The target was a peptidase C58 YopT-type domain-containing protein from Actinomycetota.

Target sequence: MASFDPARDGFGFRNPVGEVPRRTGPKMLFRPLDSFLYGNGLCFGMAAAALHSFEAGLARTPVHDLPPTPELLEFLRGYHARQLRPRVVLAAVLDWIASGGGKAGGLLARIRLPGDGDPHILNFGPAANRRFFRCLHRAHAVVPHRVDRAGGEVRLYVYDPNHPGDRGRFVSFRDGGFSYAGFRSGEGWGITPLPLSAVTG

Starting nanobody binder: EVQLVESGGGLVQPGGSLRLSCVGSGRISSMNLLGWYRQAPGQEPEFLARISRSWDIYYADSVKGRFTISRDLAKSTVYLQMDYLKPEDTAVYYCNALRFKTMYSAWGQGTQVTVSS

Predicted structure:
Amino acid sequence: MASFDPARDGFGFRNPVGEVPRRTGPKMLFRPLDSFLYGNGLCFGMAAAALHSFEAGLARTPVHDLPPTPELLEFLRGYHARQLRPRVVLAAVLDWIASGGGKAGGLLARIRLPGDGDPHILNFGPAANRRFFRCLHRAHAVVPHRVDRAGGEVRLYVYDPNHPGDRGRFVSFRDGGFSYAGFRSGEGWGITPLPLSAVTG
Amino acid sequence: EVQLVESGGGLVQPGGSLRLSCVGSGRISSMNLLGWYRQAPGQEPEFLARISRSWDIYYADSVKGRFTISRDLAKSTVYLQMDYLKPEDTAVYYCNALRFKTMYSAWGQGTQVTVSS
């Protein structure tokens, strides 16, 4: 059984930042929500869909080769919107509370990787601190797939929809904090694992 | 569950043509993408062609202009017409059907195509 590989099992196209669905008629009332939800792209939807495809085993498709057609992007928007499902919100809130408001403590001990049964999507967002509301405008999602422990640093390698095919992306854990792509403990940011089953169930 | 069966492979001389067929056991019209891949021994699978439910067609550069994908919804069948075949086209050819709702696919068991004098 081959392990998860961002260059095979992640989408081959970059997260489509700024591609918000157009709405007309009465649905125009949802434009502000759409801008909030899709304005920074479909990272959660892409992470969830890629991980779900990988978990199919023999029924998996190499998603790397899929073109970003309008039909596929529409389904990825659907997967992306699932982060607002009650069961996903509940799972996120419960983990956020148990982790001291989205802090990195204990994450490595509780995270499940692809192939390990009900693997996690990893979300970056606000932590519980005075910067919480200043951080609400930014979130990101990735698929963790490998841990490398060396010295005082743990590297959690990820598929990042913003970096298609890049096997070298990792979350750095050091001295009880984390750092990844401008998300850092100590600057108001947190990190939350979400089980795939909450998204697909 | 959709099951796929490929047929139409065989031995052909360089420059010749073959038409591959892929018959689905269920209604393949519910699948978002239908397509063809090939794999030579010791190599990674290579995408060749796909056709969407909305009839958008996409080809790999390596086969564009020589291969044609089509579908017949009434027969639950996907075709790959292969023209101007070369020895490097020798491989096992697989049909694939992907459902976006699950991101799961069905794969056929493959049909051998050999291009040789």
């Amino acid at each position: 059984m081959a392990s998860f590989d961002p260059a095979r099992d992640g989408f081959g196209f970059r997260n489509p930042v700024g591609e918000v669905p157009r709405r007309t008629g009465p649905k125009m009332l949802f434009r502000p929500l759409d801008s909030f939800l899709y304005g920074n792209g479909l990272c959660f939807g892409m992470a969830a869909a890629a991980l779900h495809s990988f978990e199919a085993g023999l029924a998996r498709t190499p998603v790397h080769d899929l073109p970003p057609t309008p039909e596929l992007l529409e389904f990825l928007r659907g997967y992306h919107a699932r982060q607002l499902r009650p069961r996903v919100v509940l799972a996120a809130v419960l983990d956020w509370i148990a982790s001291g408001g989205g802090k990195a403590g204990g994450l490595l001990a509780r995270i499940r990787l692809p192939g390990d049964g009900d693997p996690h999507i990893l979300n970056f967002g606000p932590a519980a601190n005075r910067r919480f509301f200043r951080c609400l405008h930014r979130a990101h999602a990735v698929v963790p797939h490998r841990v490398d422990r060396a010295g005082g640093e743990v590297r959690l390698y990820v598929y990042d929809p913003n970096h298609p095919g890049d096997r070298g992306r990792f979350v750095s854990f050091r001295d009880g904090g984390f750092s990844y792509a401008g998300f850092r403990s100590g600057e108001g940011w947190g990190i939350t694992p979400l089980p795939l089953s909450a998204v697909t169930g | 569950e959709v099951q796929l069966v490929e047929s139409g492979g065989g031995l052909v001389q360089p420059g010749g043509s073959l038409r591959l067929s892929c018959v689905g056991s269920g209604r393949i019209s519910s699948m978002n993408l239908l397509g063809w891949y090939r794999q030579a021994p010791g190599q990674e699978p290579e995408f060749l062609a796909r056709i969407s439910r909305s009839w958008d067609i996409y080809y790999a550069d390596s086969v564009k202009g020589r291969f044609t994908i089509s579908r017949d919804l009434a027969k639950s069948t996907v075709y790959l017409q292969m023209d101007y075949l070369k020895p490097e086209d020798t491989a096992v050819y697989y049909c694939n059907a992907l459902r976006f709702k699950t991101m799961y696919s069905a794969w056929g068991q493959g049909t051998q195509v050999t291009v040789s004098s």

The structures and binding outcomes described here were all computed, not measured.

The first step made the substitution Y58I in the binder's CDR2, where the tyrosine had rested against target P67. Given Y58I, the model expected far weaker binding, and the starting design was kept. The variant could not be placed reliably on the target. Aromatic rings stack well against proline, and a branched isoleucine probably could not supply the same flat surface.

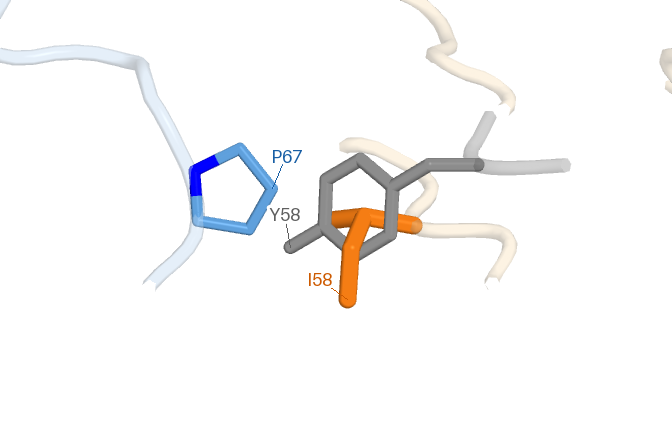
Y58I beside target P67, with the old side chain in gray, the new one in orange and the target in blue. These views use one predicted model apiece and draw its polar contacts as dashes; the text follows the consensus of the predictions, so the two can differ.

S29Y put a large aromatic side chain at a CDR1 position that had no lasting contact with the target. The variant was predicted to bind worse and was dropped. No dependable model of the complex emerged, and the serine's contacts offered no explanation.

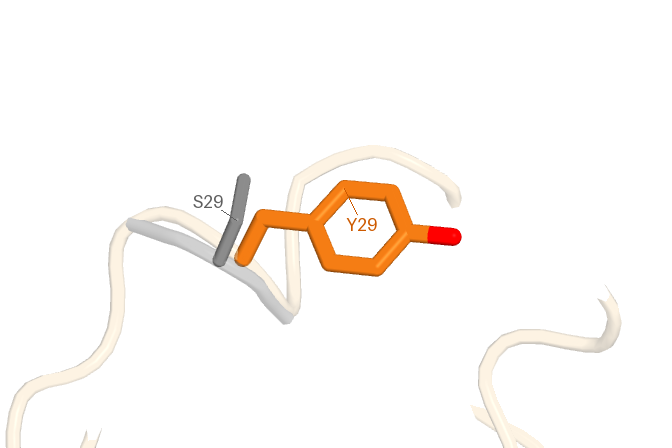
S29Y, with no target residue near enough to be drawn.

T102V exchanged a hydroxyl for a methyl group in CDR3, at a residue whose backbone had hydrogen-bonded to target H52. With valine in place, the binder plausibly bound worse, according to the prediction, so threonine stayed. The binding geometry was uncertain. Valine has the same backbone groups, so any effect on that bond would have been indirect, perhaps through the shape of the loop.

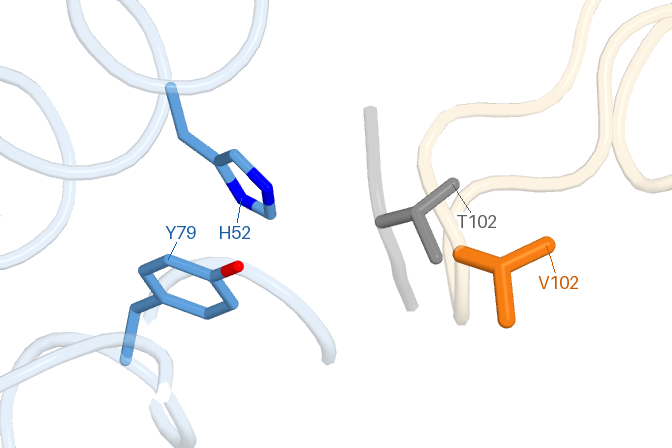
T102V with target H52 and Y79.

S105Y changed a CDR3 serine that had met a target loop, hydrogen-bonding to T61 and pairing backbone to backbone with A59. Introduced into the best design so far, it produced a large predicted loss in binding and was not kept. Its contacts could not be assigned, but a tyrosine may have been too bulky where the two backbones ran so close.

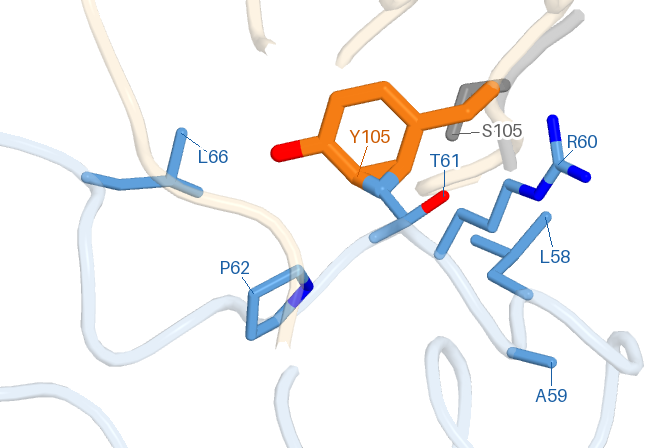
S105Y with target L58, A59, R60, T61, P62 and L66.

The next step combined L98M, F100V and K101V in CDR3. L98 had lain against target T61 and L66, F100 had covered E71, L72 and F75 on a target helix, and the backbone of K101 had hydrogen-bonded to target Y79. Given these substitutions, the model expected greatly diminished binding, and none was retained. No clear bound arrangement was found. Valine may have covered too little of the helix, although its effect could not be separated from the others.

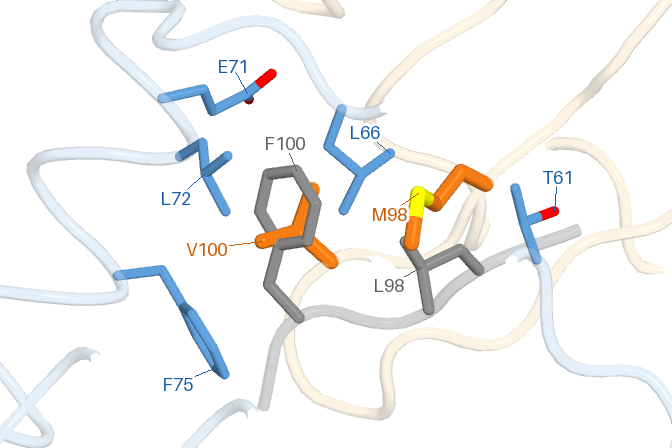
F100V and L98M with target T61, L66, E71, L72 and F75.

N32G in CDR1 was tried with Y104H and S105V in CDR3. N32 had touched and hydrogen-bonded to target E71, Y104 had leaned on target H52 and A56, and S105 had bonded to target A59 and T61. For this variant, the computed interface was far poorer, and the set was discarded. The binder's position was unresolved. Removing the amide that bonded to E71 and crowding the target loop with valine were both possible causes.

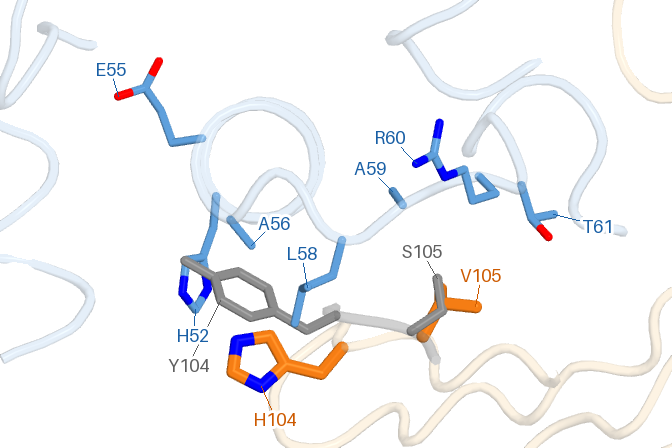
S105V and Y104H with target H52, A56, A59, T61 and their neighbors.

L33W enlarged a CDR1 residue that had only grazed target L66. With tryptophan there, the binder was predicted to bind worse, and the starting design remained the best so far. The prediction gave no trustworthy contacts. The double ring may have been too large for the space beside the target loop.

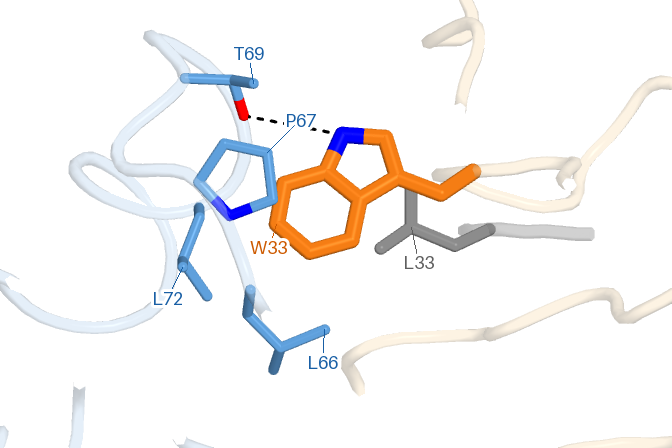
L33W with target L66, P67, T69 and L72.

L98F, F100W and Y104Q were then made together in CDR3. The leucine had contacted target T61 and L66, the phenylalanine target E71, L72 and F75, and the tyrosine target H52 and A56. The combination produced a large loss in modelled binding and was set aside. With no reliable complex to inspect, the cause stayed open. Larger rings may have overfilled occupied sites, while glutamine gave up an aromatic surface.

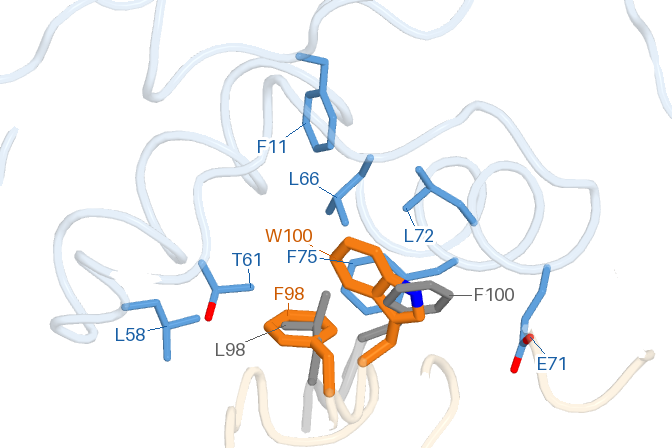
F100W and L98F with target F11, L58, T61, L66, E71, L72 and F75.

Another step joined S52G in CDR2 to F100V and S105A in CDR3. Binder S52 had made no consistent contact, whereas F100 had sat on target E71, L72 and F75, and S105 had bonded to target A59 and T61. Given this set, the model expected much weaker binding, so it was not adopted. The variant had no well-defined placement. Each side chain became smaller, and lost helix coverage, a missing hydroxyl or a looser CDR2 could all have contributed.

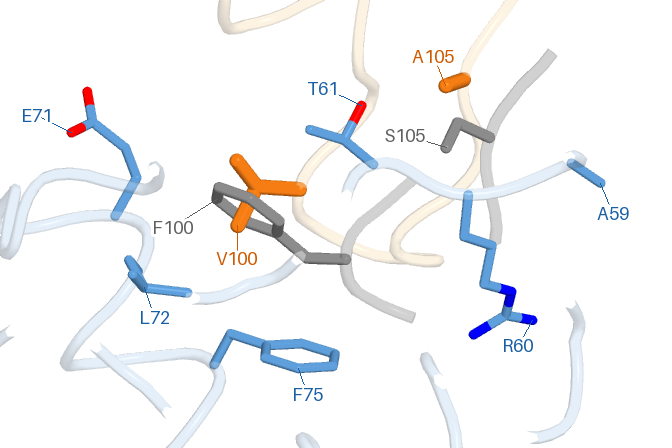
F100V and S105A with target A59, R60, T61, E71, L72 and F75.

L33F in CDR1 came next, with M103W and S105G in CDR3. L33 had brushed target L66, and S105 had bonded to target A59 and T61. M103 had nestled among target F11, A49, S53 and Y79, with a hydrogen bond from its backbone to S53. This variant was predicted to bind far better and became the best design so far, carrying all three substitutions forward.

F33 now lay against target L66, P67 and T69. W103 kept target F11, A49 and S53 and reached H52, V63, L66 and F75, though the Y79 contact and the bond to S53 were gone. G105 held the backbone pairing with target A59 but not the bond to T61. Elsewhere, binder K101 lost its bond to target Y79, and binder T102 and Y104 lost their contacts with target H52. Broader burial of nonpolar surface probably outweighed the lost hydrogen bonds, but no single substitution could be credited.

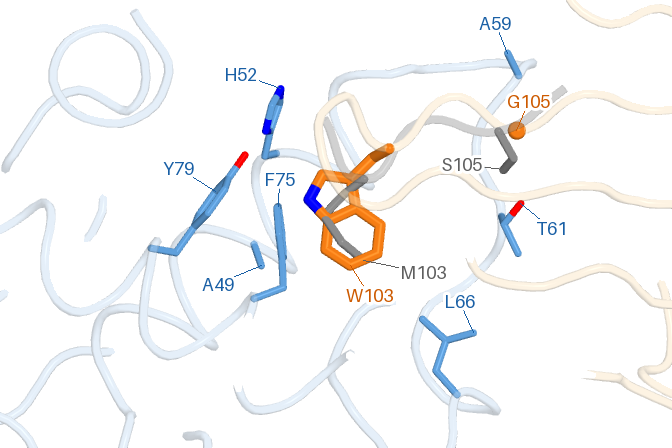
M103W and S105G with target A49, H52, A59, T61, L66, F75 and Y79.

On this new background, R50A, R53Y and Y58D altered CDR2. R50 had hydrogen-bonded to the backbone of target D65 and touched L66, R53 had formed a salt bridge with target E71, and Y58 had rested on target P67 and T69. With these in place, the binder was expected to bind far worse, and they were dropped. No convincing complex was obtained. Removing the arginines and adding an aspartate probably suited the acidic D65 and E71 poorly, and the ring against P67 was gone as well.

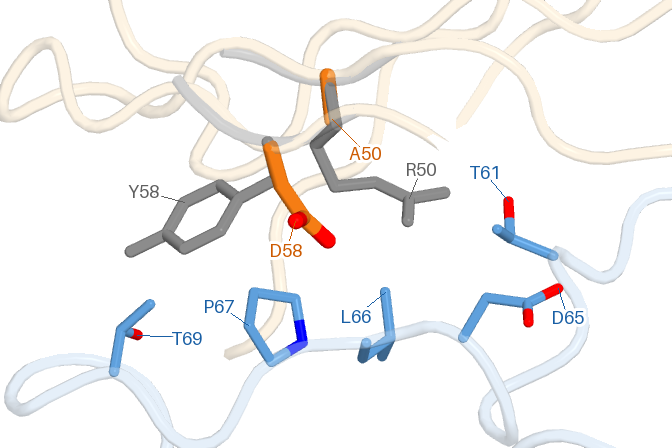
Y58D and R50A, overlaid on the earlier design's pose, with target T61, D65, L66, P67 and T69.

Y58M alone replaced the ring that lay on target P67 and T69 with a flexible chain. Introduced into the best design so far, it produced a large predicted loss in binding, so tyrosine was retained. M58 still reached P67 but no longer T69. Taken with Y58I, this suggested that hydrophobicity was not enough and that the breadth of the tyrosine mattered.

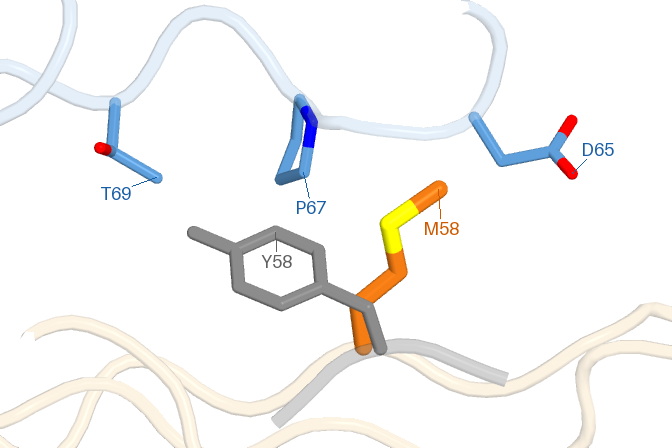
Y58M with target D65, P67 and T69.

Y58L was then combined with K101Q and G105L in CDR3. Y58 had covered target P67 and T69, K101 had only skimmed target H52, F75 and Y79, and G105 had paired with the backbone of target A59. Given these substitutions, the model expected sharply diminished binding, and none was carried forward.

L58 made only glancing contact with target D65 and P67, Q101 met target F75, and L105 touched target T61 without the bond to A59. Binder D56 gained target T69, while binder L98 lost T61. W103 traded target F11 and L66 for contact with target L58 and a hydrogen bond to Y79. The interface appeared to have shifted, and the new contacts presumably did not make up for the old ones.

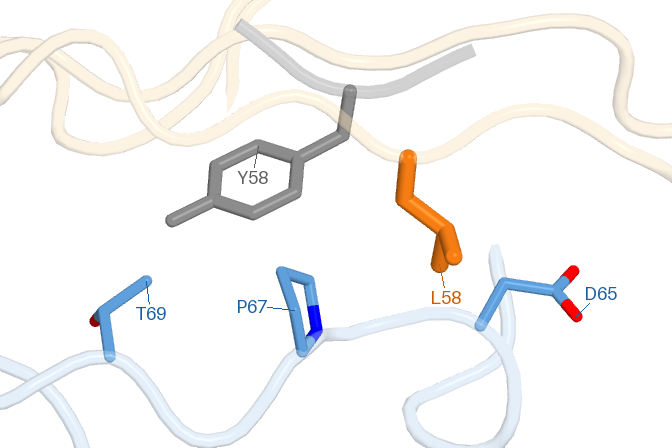
Y58L with target D65, P67 and T69.

F100Q placed a polar amide where the CDR3 ring had covered target E71, L72 and F75. For this variant, predicted binding was far worse, and phenylalanine stayed. Although its contacts were unresolved, this step isolated position 100 and supported the inference that the leucine and phenylalanine on the target helix needed a nonpolar partner.

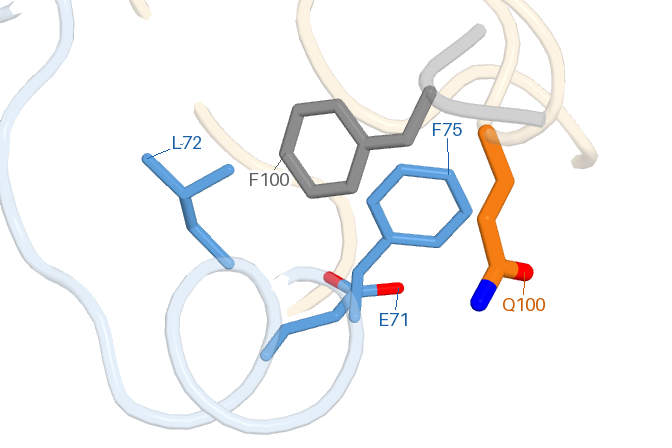
F100Q, overlaid on the earlier design's pose, with target E71, L72 and F75.

W55G removed a bulky CDR2 side chain that had no persistent contact with the target. With glycine in place, the binder was predicted to bind better, and this became the best design so far. G55 did not engage the target either. In CDR3, however, W103 gained contact with target L72 and a hydrogen bond to the backbone of target A49, and Y104 settled against target A56. Glycine may have eased the CDR2 turn and let the binder seat differently, but no local contact explained the gain.

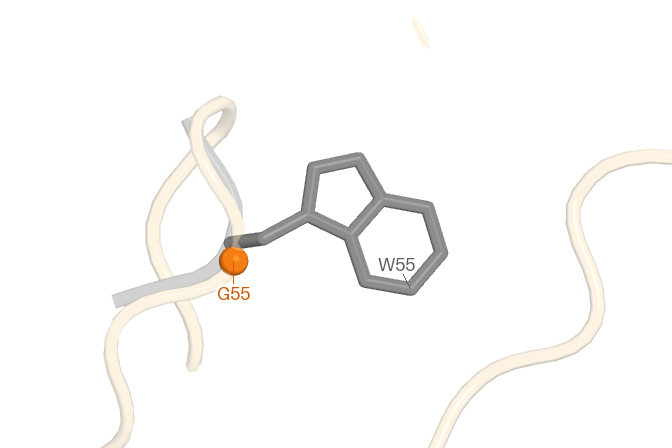
W55G, with no target residue close enough to be shown.

R53K, F100Y and W103F each kept the general character of a side chain. R53 had paired with target E71, and F100 had covered target E71, L72 and F75. W103 had sat among target F11, A49, H52, S53, L72 and F75, bonding to the A49 backbone. Together the substitutions produced a large loss in computed binding and were rejected.

K53 did not sustain the salt bridge, while Y100 kept the same partners as before. F103 touched target A49, S53, V63, L66 and F75 and paired backbones with target T61, but lacked the indole NH to bond to A49. Framework W107 of the binder also lost target A59 and P62. The missing salt bridge and the smaller ring at 103 were both plausible causes.

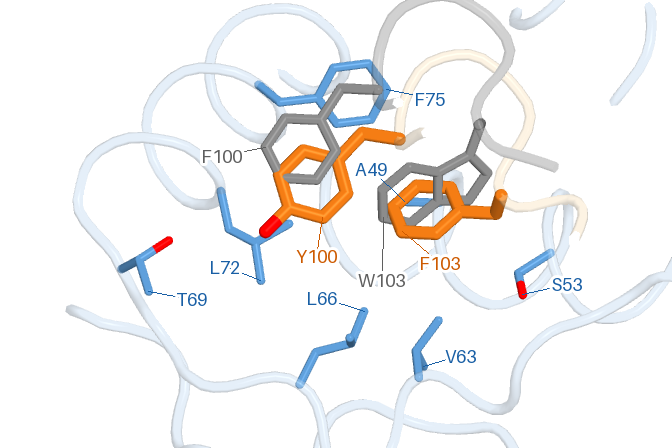
W103F and F100Y with target A49, S53, V63, L66, T69, L72 and F75.

F100N, Y104Q and G105S made CDR3 more polar. F100 had lain on target E71, L72 and F75, Y104 had lain on target A56, and G105 by now only brushed target A59 and T61. Given this set, the model expected far weaker binding, leaving the best design so far unchanged. The variant could not be positioned with confidence. The result resembled that of F100Q, though the other substitutions may have added to it.

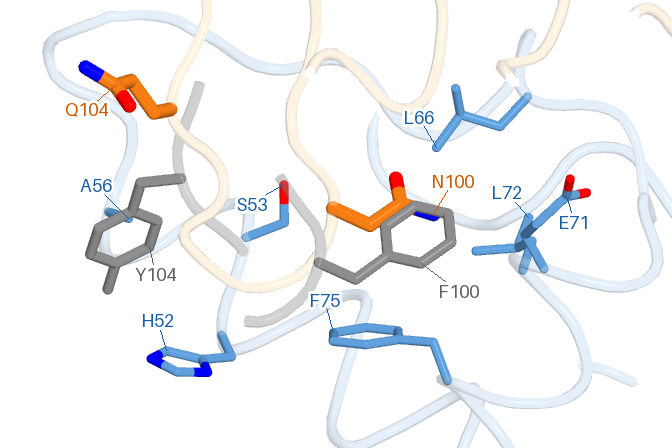
F100N and Y104Q with target H52, S53, A56, L66, E71, L72 and F75.

R53T, Y104N and G105L changed the arginine that bridged to target E71, the tyrosine on target A56 and the glycine lying lightly against target A59 and T61. For this variant, the modelled interface was far poorer, and the set was not kept. T53 scarcely reached E71, N104 only grazed target L58, and L105 pressed on target L58 and T61. Binder Y37 moved from target P62 to T61, binder W107 moved from target A59 to T61, and binder L98 lost T61, while binder R50 gained target P67. Losing the salt bridge and rearranging the contacts along the target loop probably both played a part.

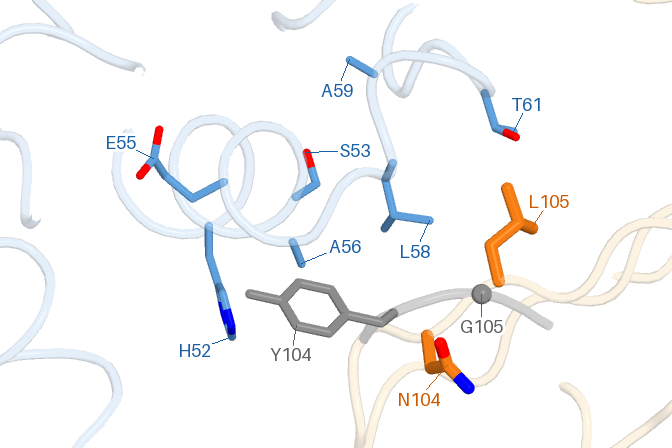
G105L and Y104N with target H52, S53, E55, A56, L58, A59 and T61.

The best design overall carried L33F, W55G, M103W and S105G. It was predicted to bind far better than the starting design, with a confidently modelled interface.

Final sequence: EVQLVESGGGLVQPGGSLRLSCVGSGRISSMNFLGWYRQAPGQEPEFLARISRSGDIYYADSVKGRFTISRDLAKSTVYLQMDYLKPEDTAVYYCNALRFKTWYGAWGQGTQVTVSS

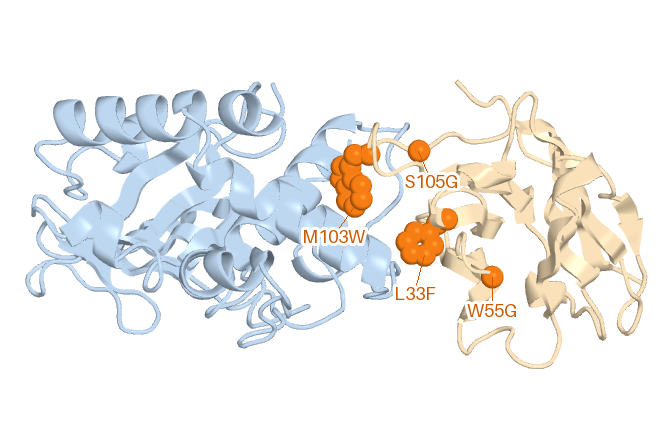
The whole final complex, with the target in pale blue, the binder in pale orange and the side chains that differ from the start as orange spheres.

For this target, the predictions favored aromatic CDR3 side chains against the helices. Binder W103 filled the site lined by target F11, A49, H52, S53, L72 and F75, with F100 on target E71, L72 and F75 and Y104 on target A56. Along the target loop, they favored binder F33 and Y58 around P67 and T69, L98 against T61 and L66, and glycine at 105, with framework Y37, F47 and W107 in support. The preferences at 33, 103 and 105 emerged as a set. Polar contacts completed the interface, from binder R53 and N32 to target E71, R50 to the target D65 backbone, and N96 to target T61. Away from the contact surface, glycine was preferred to tryptophan at binder position 55.

The clearest things to avoid in the binder, judging from single substitutions, were a nonaromatic replacement for Y58, a polar amide at 100 and a bulky ring at 105. Tryptophan at 33, tyrosine at 29 and valine at 102 carried smaller but plain predicted costs. Every combination that replaced R53, F100 or Y104 also fared far worse, so the predictions favored keeping the arginine opposite target E71 and those rings on the target helices.